Scientist: The target is a nucleotide kinase from Hymenobacter: MVIHLLSGPIRSGKTTRLRRWAAGRPDVAGLLMPTDAHGRRYFLDMATGLQWPASARPGQWPVVSIGRFQFAPAAFGWANAALSGAAEAPPAWLVVDEIGPLELRGAGLAPALRQLLEAETRPQHLVLVVRAALVEQVMQHFGLARWPVVPFREQR

The starting minibinder is: MDGEFEIIINSDKSVKFKMTTKPSENPSDPDAPDYVLIETTITRGDGTVTTSKSQIPENQGPEIYDHYREQKEKVER

Predicted complex (target, then binder):
């Protein structure tokens, strides 16, 4: 397995790059976290096209906070289930968007990512979206140095 | 919230979700709640079938069940 890190500043268009790169590729699966026209985050299962509007509804409690965004806890339950489904019979390319502070605490997408990394069968290529400031911590936390790690590049 | 959903994406691809409520795996710990096991099965047009498992806290089951129902209606309309 080769790990491809897609890192950069917040709002550097990483999700849009991944969607464009994945378009028309039958060998790509995974989980994206795009933003809708109203600025609300949602999870997108690339294999099925199914979506979960991740933002907490007004008055919903408890919530999961990531910066300014408040998410419904059940959205992460769904996201982990979707990512685990894509990882069990792995495509050539598996995408995980994004690994950040929640995952460094063992929450967010960490359960599904850890299950993937510990599985006997893994994708040929794993694309991880990681903020530049967190790359070293993420590599150490998940033991990513066990595999070759390269910068993500749109290949044709 | 026990149940089963199948969502037909097209004539040759489907996703099935089986939700099964399970008792806590550490029942002596009062902070270890019951959970829902989600088994996801993807059937692809080439005949490939994959199955995976995930767990959620029991209190998230109803919201996730309703979400699968809404997605089924949206995709299959």
């Amino acid at each position: 397995m080769v790990i491809h890190l897609l890192s950069g500043p917040i709002r550097s268009g990483k999700t849009t790059r991944l969607r464009r790169w994945a378009a028309g590729r039958p060998d790509v699966a995974g989980l994206l976290m795009p933003t809708d026209a109203h600025g609300r985050r949602y999870f997108l299962d690339m294999a099925t096209g199914l979506q979960w509007p991740a933002s907490a509804r007004p008055g919903q409690w408890p919530v999961v906070s990531i910066g300014r965004f408040q998410f419904a806890p059940a959205a992460f339950g769904w996201a982990n289930a979707a990512l685990s489904g894509a990882a069990e019979a792995p495509p050539a390319w598996l995408v995980v968007d994004e690994i950040g502070p929640l995952e460094l605490r063992g929450a967010g997408l960490a359960p599904a990512l850890r299950q993937l990394l510990e599985a006997e069968t893994r994708p040929q290529h794993l694309v991880l979206v990681v903020r530049a400031a967190l790359v070293e911590q993420v590599m150490q936390h998940f033991g990513l140095a066990r595999w070759p790690v390269v910068p993500f590049r749109e290949q044709r | 919230m026990d149940g089963e959903f199948e969502i037909i994406i097209n004539s040759d691809k489907s996703v099935k979700f089986k939700m099964t409520t399970k008792p806590s795996e550490n029942p002596s710990d009062p902070d270890a709640p019951d959970y829902v096991l989600i088994e996801t099965t993807i059937t692809r047009g080439d005949g490939t079938v994959t199955t995976s498992k995930s767990q959620i806290p029991e209190n998230q089951g109803p919201e996730i069940y309703d979400h699968y129902r809404e997605q089924k209606e949206k995709v299959e309309r």

Colleague: Every structure and binding effect here is computed, not measured.

Scientist: Take H to Y at position 67, in the binder's helix. The starting design has no reliable pose, so H67 has no dependable contacts. How do you rate the mutation?

Colleague: Highly beneficial, by prediction, and this mutant becomes the baseline. Y67 hydrogen-bonds to the backbone of target Q51 and rests against Q51, W52 and W78. Its larger ring probably suits those tryptophans while its hydroxyl fixes it in place.

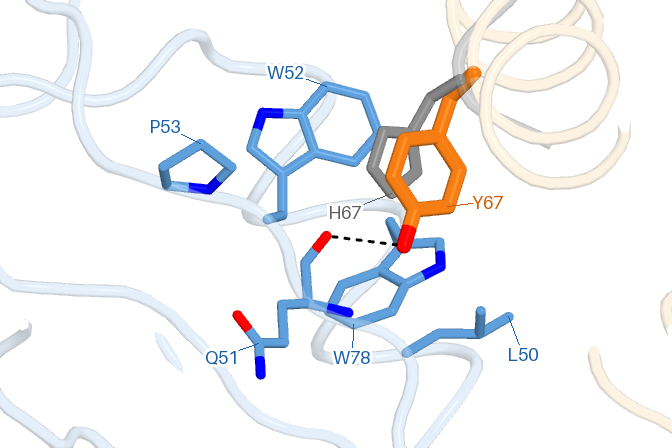
H to Y at position 67 near target Q51, W52 and W78, with the old side chain gray, the new one orange and the target blue. The close-ups each come from a single predicted structure, whose polar contacts are dashed; the text follows the consensus of the predictions, so the two can differ.

Scientist: Binder T51, on the fourth strand, grazes target E88 and A89. Tighter or looser binding after T to K at position 51?

Colleague: Neither, really, in the prediction, so the baseline stays. K51 only brushes A89, and no salt bridge to E88 appears.

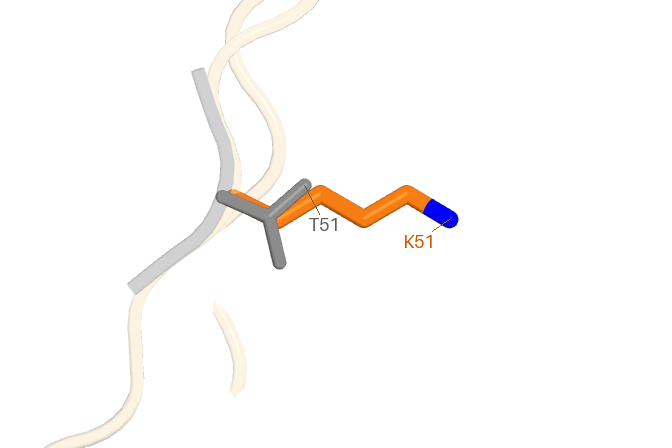
T to K at position 51, with no target residue close enough to draw.

Scientist: Next come S to H at position 52, S to M at 54 and E to I at 63. S52 contacts target G85, S54 hydrogen-bonds to target A81's backbone, and E63 meets target A74. Which binds more strongly, mutant or baseline?

Colleague: The baseline, by a wide predicted margin. The mutant has no credible pose. Bulkier residues may not fit where the serines lie close to the target helix, though no single mutation can be blamed.

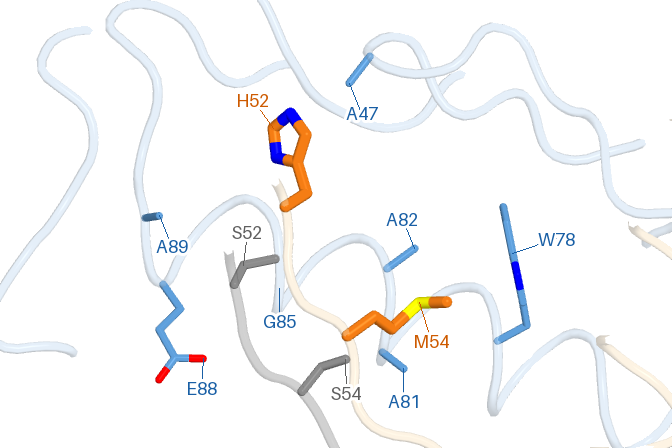
S to H at position 52 and S to M at 54, near target A81, G85 and E88.

Scientist: Rate V to L at position 15, K to D at 53 and Y to F at 67 together. V15 touches target T48, K53's backbone hydrogen-bonds to target E88, and Y67 holds target Q51 and the tryptophans.

Colleague: Very harmful, most likely, with no dependable pose predicted. Phenylalanine lacks the hydroxyl, and aspartate brings negative charge near E88. Either could matter, as could the leucine.

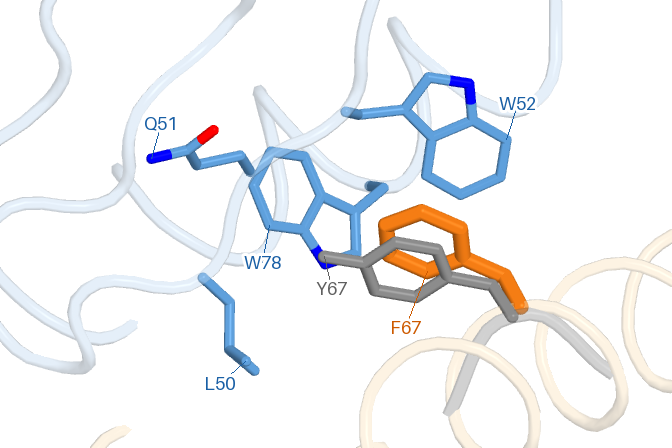
Y to F at position 67, overlaid on the baseline pose near target Q51, W52 and W78.

Scientist: Binder N59, in the helix, has no lasting target contact. Tighter or looser after N to K at position 59?

Colleague: About the same is predicted, so we keep N59. Lysine finds no partner either, which probably explains the tolerance.

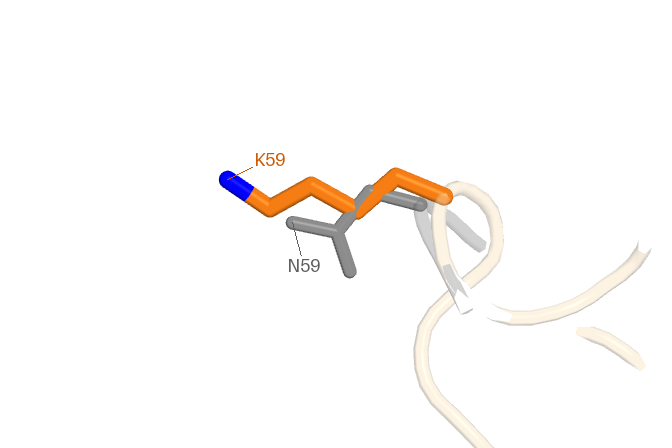
N to K at position 59, with no target residue in drawing range.

Scientist: Rank I to F at position 9, V to P at 15 and E to D at 63 against the baseline. The original residues touch target L50, T48 and A74, respectively.

Colleague: The baseline is predicted to bind far more strongly, and the mutant finds no convincing pose. Proline could disrupt the binder's second strand, phenylalanine could crowd L50, and aspartate has less reach, but these effects aren't separated.

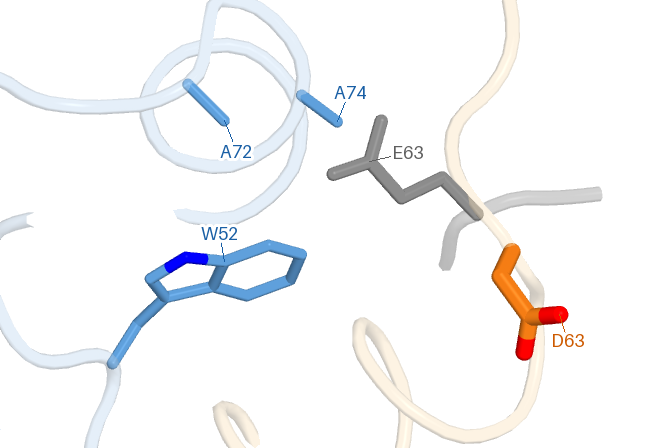
E to D at position 63, overlaid on the baseline pose near target W52, A72 and A74.

Scientist: Binder Q71 leans from the helix onto target L50. How do you rate Q to E at position 71?

Colleague: Strongly harmful in this baseline, the prediction says, leaving no reliable pose. A charge beside a leucine may be costly, but that is a tentative reading.

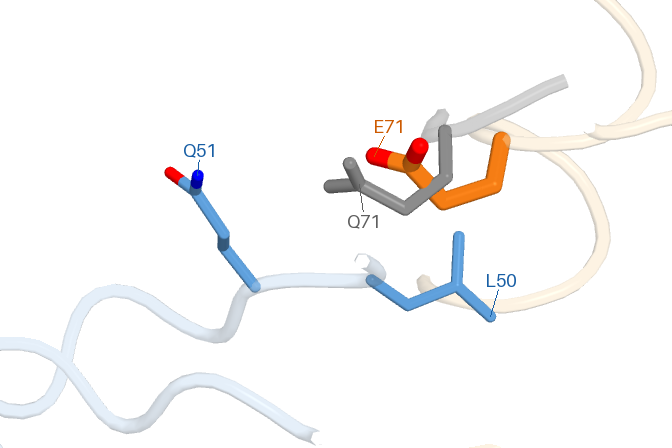
Q to E at position 71, near target L50 and Q51.

Scientist: Binder Q60, also helical, sits against target A74. Tighter or looser after Q to E at position 60?

Colleague: Much looser, as modelled, again without a trustworthy pose. The shape hardly changes, so the new charge or the loss of the amide's hydrogen-bond donor is the likely cause.

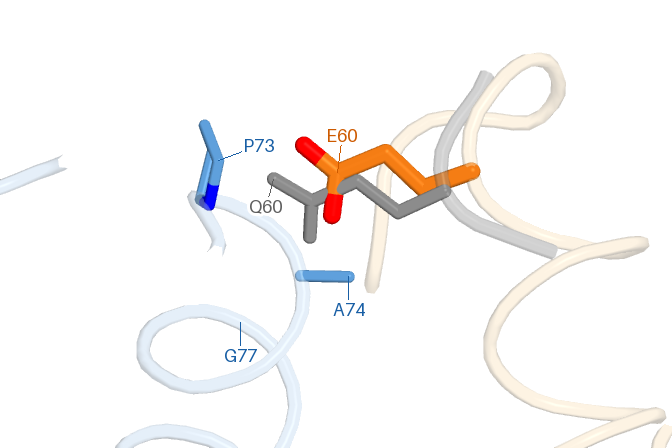
Q to E at position 60, overlaid on the baseline pose near target P73, A74 and G77.

Scientist: Now I to L at position 42, Q to L at 60 and Y to R at 67. I42, on the third strand, touches target A47 and T48, Q60 meets A74, and Y67 lies against the target tryptophans. Which design binds better?

Colleague: The baseline, by far, in the predictions. No firm pose emerges. Losing both the aromatic ring and the amide plausibly hurts, though I can't apportion the damage.

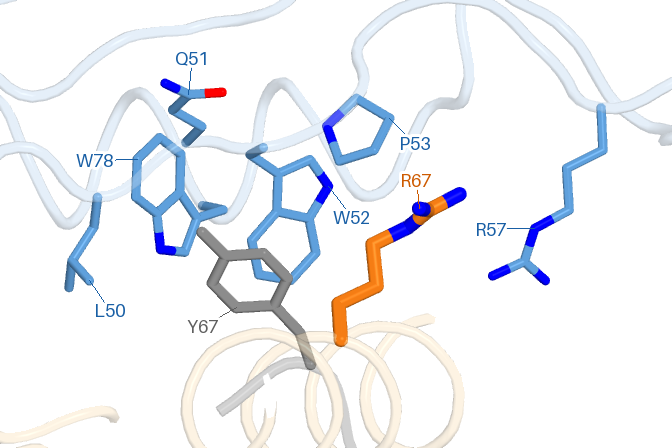
Y to R at position 67, near target Q51, W52 and W78.

Scientist: Rate T to K at position 51, Q to E at 71 and V to I at 75 together. T51 skims target E88 and A89, Q71 touches target L50, and helical V75 has no steady contact.

Colleague: Beneficial, by prediction, and all three enter the baseline. K51 grazes A89, E71 grazes L50 and Q51, and I75 just reaches L50. Alone, K51 looked neutral and E71 very harmful, so context evidently matters. Isoleucine may add hydrophobic cover for L50, but it isn't isolated, and such faint contacts hardly explain the gain.

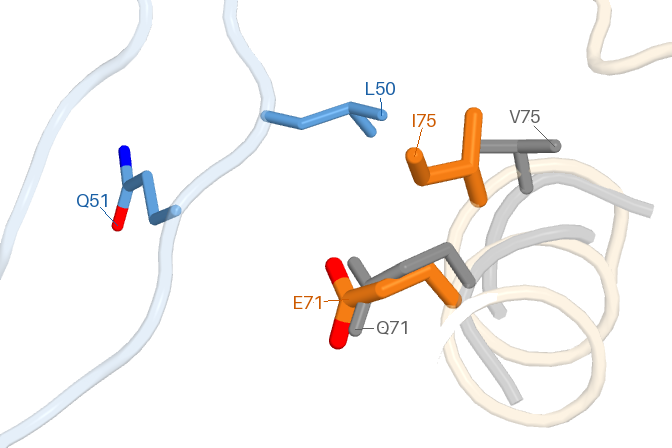
Q to E at position 71 and V to I at 75, near target L50 and Q51.

Scientist: Binder T43, on the third strand, makes no regular target contact. Tighter or looser after T to Y at position 43?

Colleague: Tighter, as computed, so Y43 joins the baseline. It doesn't engage the target either, leaving the gain unexplained by contacts. Perhaps it steadies the binder's sheet.

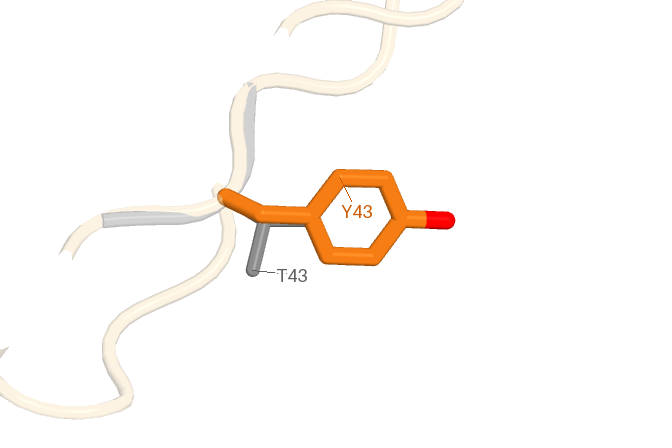
T to Y at position 43, with no target residue near enough to show.

Scientist: In this baseline, Q60 hydrogen-bonds to target P73's backbone and touches A74. Rank Q to F at position 60 against it.

Colleague: The baseline's predicted binding is much stronger. F60 contacts target P73, A74 and G77, but the hydrogen bond goes, and binder I64 loses A74. Extra nonpolar surface apparently can't replace a well-placed amide.

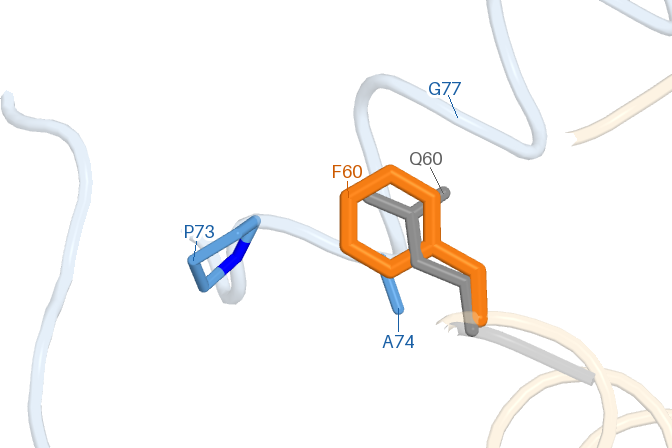
Q to F at position 60, near target P73, A74 and G77.

Scientist: Binder D12 sits in a loop without steady target contact. Your rating for D to K at position 12?

Colleague: Harmful, the model suggests. K12 has no partner either, but binder I7 loses target L50. The charge reversal may shift the loop and its neighboring strand.

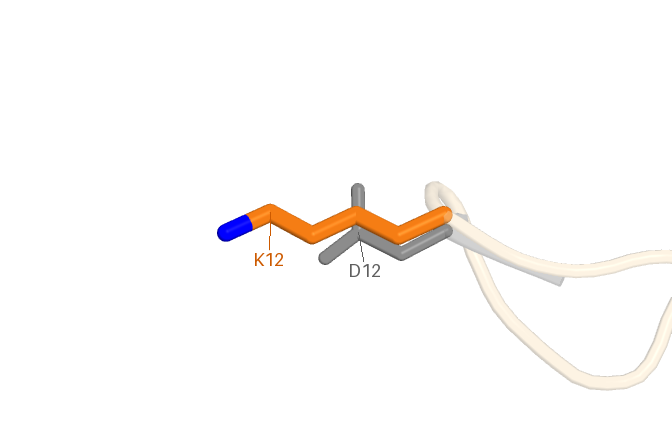
D to K at position 12, with no target residue close enough to appear.

Scientist: Consider I to N at position 8, S to E at 11 and Q to F at 60. I8, on the first strand, and S11, in a loop, lack stable target contacts, while Q60 bonds to target P73. Tighter or looser?

Colleague: Far looser, by prediction. N8 and E11 gain no contacts, F60 lands on target W61 and P62 instead, and binder I7 loses L50. F60 was damaging alone, so it may be enough to explain this.

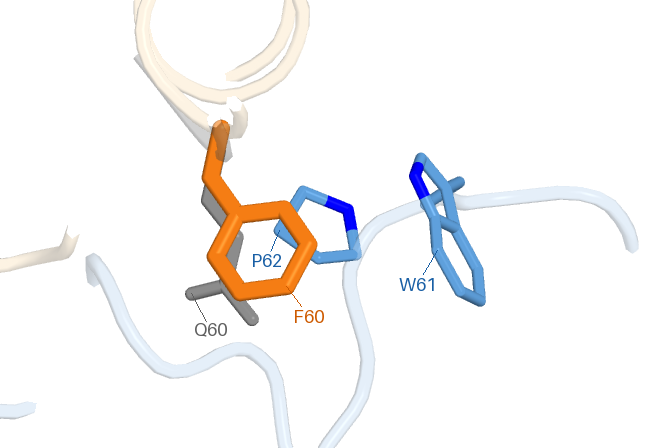
Q to F at position 60 near target W61 and P62, with the baseline binder overlaid on the mutant's pose.

Scientist: Rank F to Y at position 17, T to S at 48 and Q to F at 60 against the baseline. On the binder's strands, F17 touches target L50 and T48 has no steady contact. Q60 has its bond to target P73.

Colleague: The baseline looks far stronger in the model. Y17 keeps L50, S48 stays uninvolved, and F60 meets target P73, A74 and G77. Binder I64 loses A74, and binder Y68 loses L50. With F60 present, the other two are hard to judge.

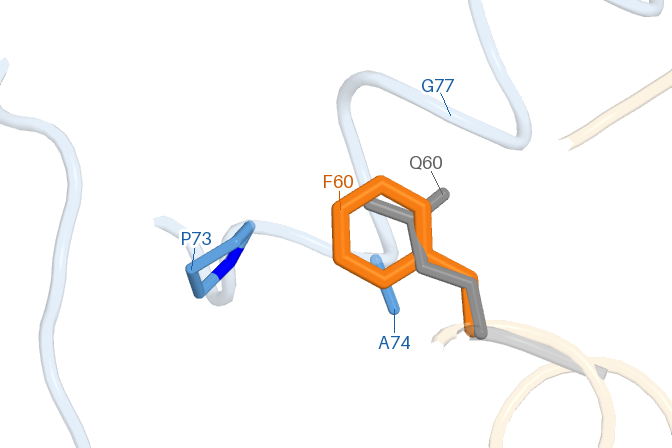
Q to F at position 60 in this triple mutant, near target P73, A74 and G77.

Scientist: Rate N to D at position 26, Q to N at 60 and Y to H at 67. Loop residue N26 has no lasting contact, while Q60 and Y67 bond to the target backbone at P73 and Q51.

Colleague: Severely harmful, according to the prediction. The pose changes, and none of the new residues holds a target contact. The shorter side chains at 60 and 67 probably can't reach their former partners.

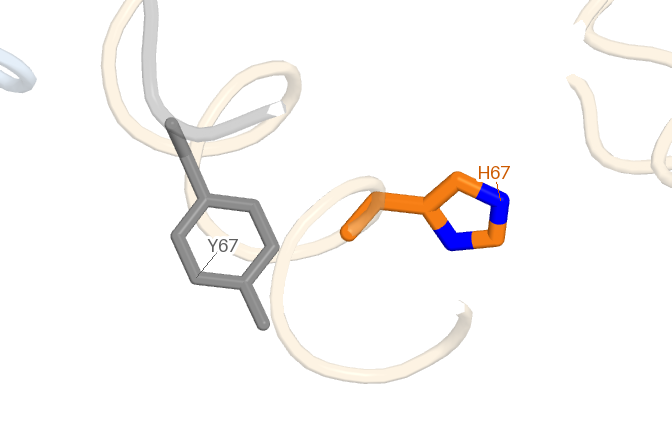
Y to H at position 67, with the baseline binder overlaid on the mutant's pose and no target residue in range.

Scientist: Binder I9, on the first strand, now only brushes target T48 and L50. Tighter or looser after I to H at position 9?

Colleague: Much looser is the prediction. H9 brushes the same residues, so contacts don't explain it. A branched hydrophobic side chain may better support the binder's fold.

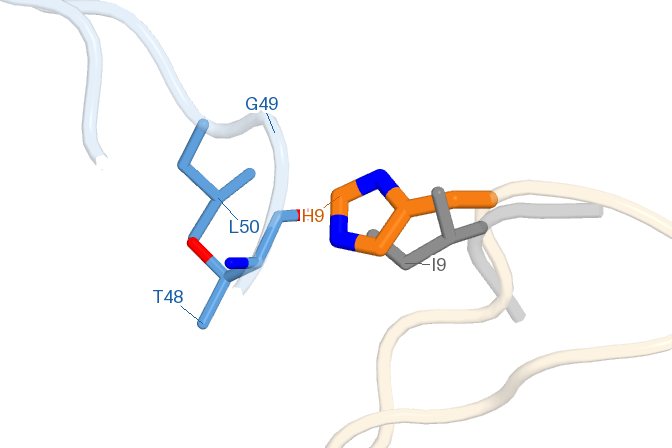
I to H at position 9, near target T48, G49 and L50.

Scientist: Which design is best overall?

Colleague: The baseline carrying Y43, K51, Y67, E71 and I75, predicted to bind far better than the start and with a confident interface: MDGEFEIIINSDKSVKFKMTTKPSENPSDPDAPDYVLIETTIYRGDGTVTKSKSQIPENQGPEIYDYYREEKEKIER

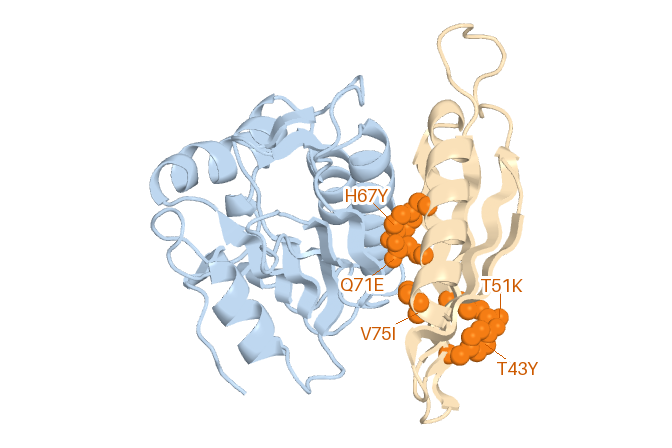
The final complex, with the target pale blue, the binder pale orange and side chains that differ from the start as orange spheres.

Scientist: So what does this target want from a binder?

Colleague: The predictions favor tyrosine at binder position 67, against target W52 and W78 and bonded to Q51's backbone, and glutamine at 60, reaching target P73's backbone. Around them, hydrophobic binder residues I7, F17 and Y68 cover target L50, while I64 meets W52, A74 and W78, and E63 touches A74. Binder K13, V15 and I42 hold the target loop at A47 and T48. Small serines at binder 52 and 54 lie against target G85 and A81, with K53's backbone bonding to E88.

The predictions argue against acidic or aromatic residues at binder 60, histidine at 9 or 67, lysine at 12, and E71 without its accompanying mutations. Bulk at 52 and 54 is suspect too, though that evidence comes only from a combined mutant.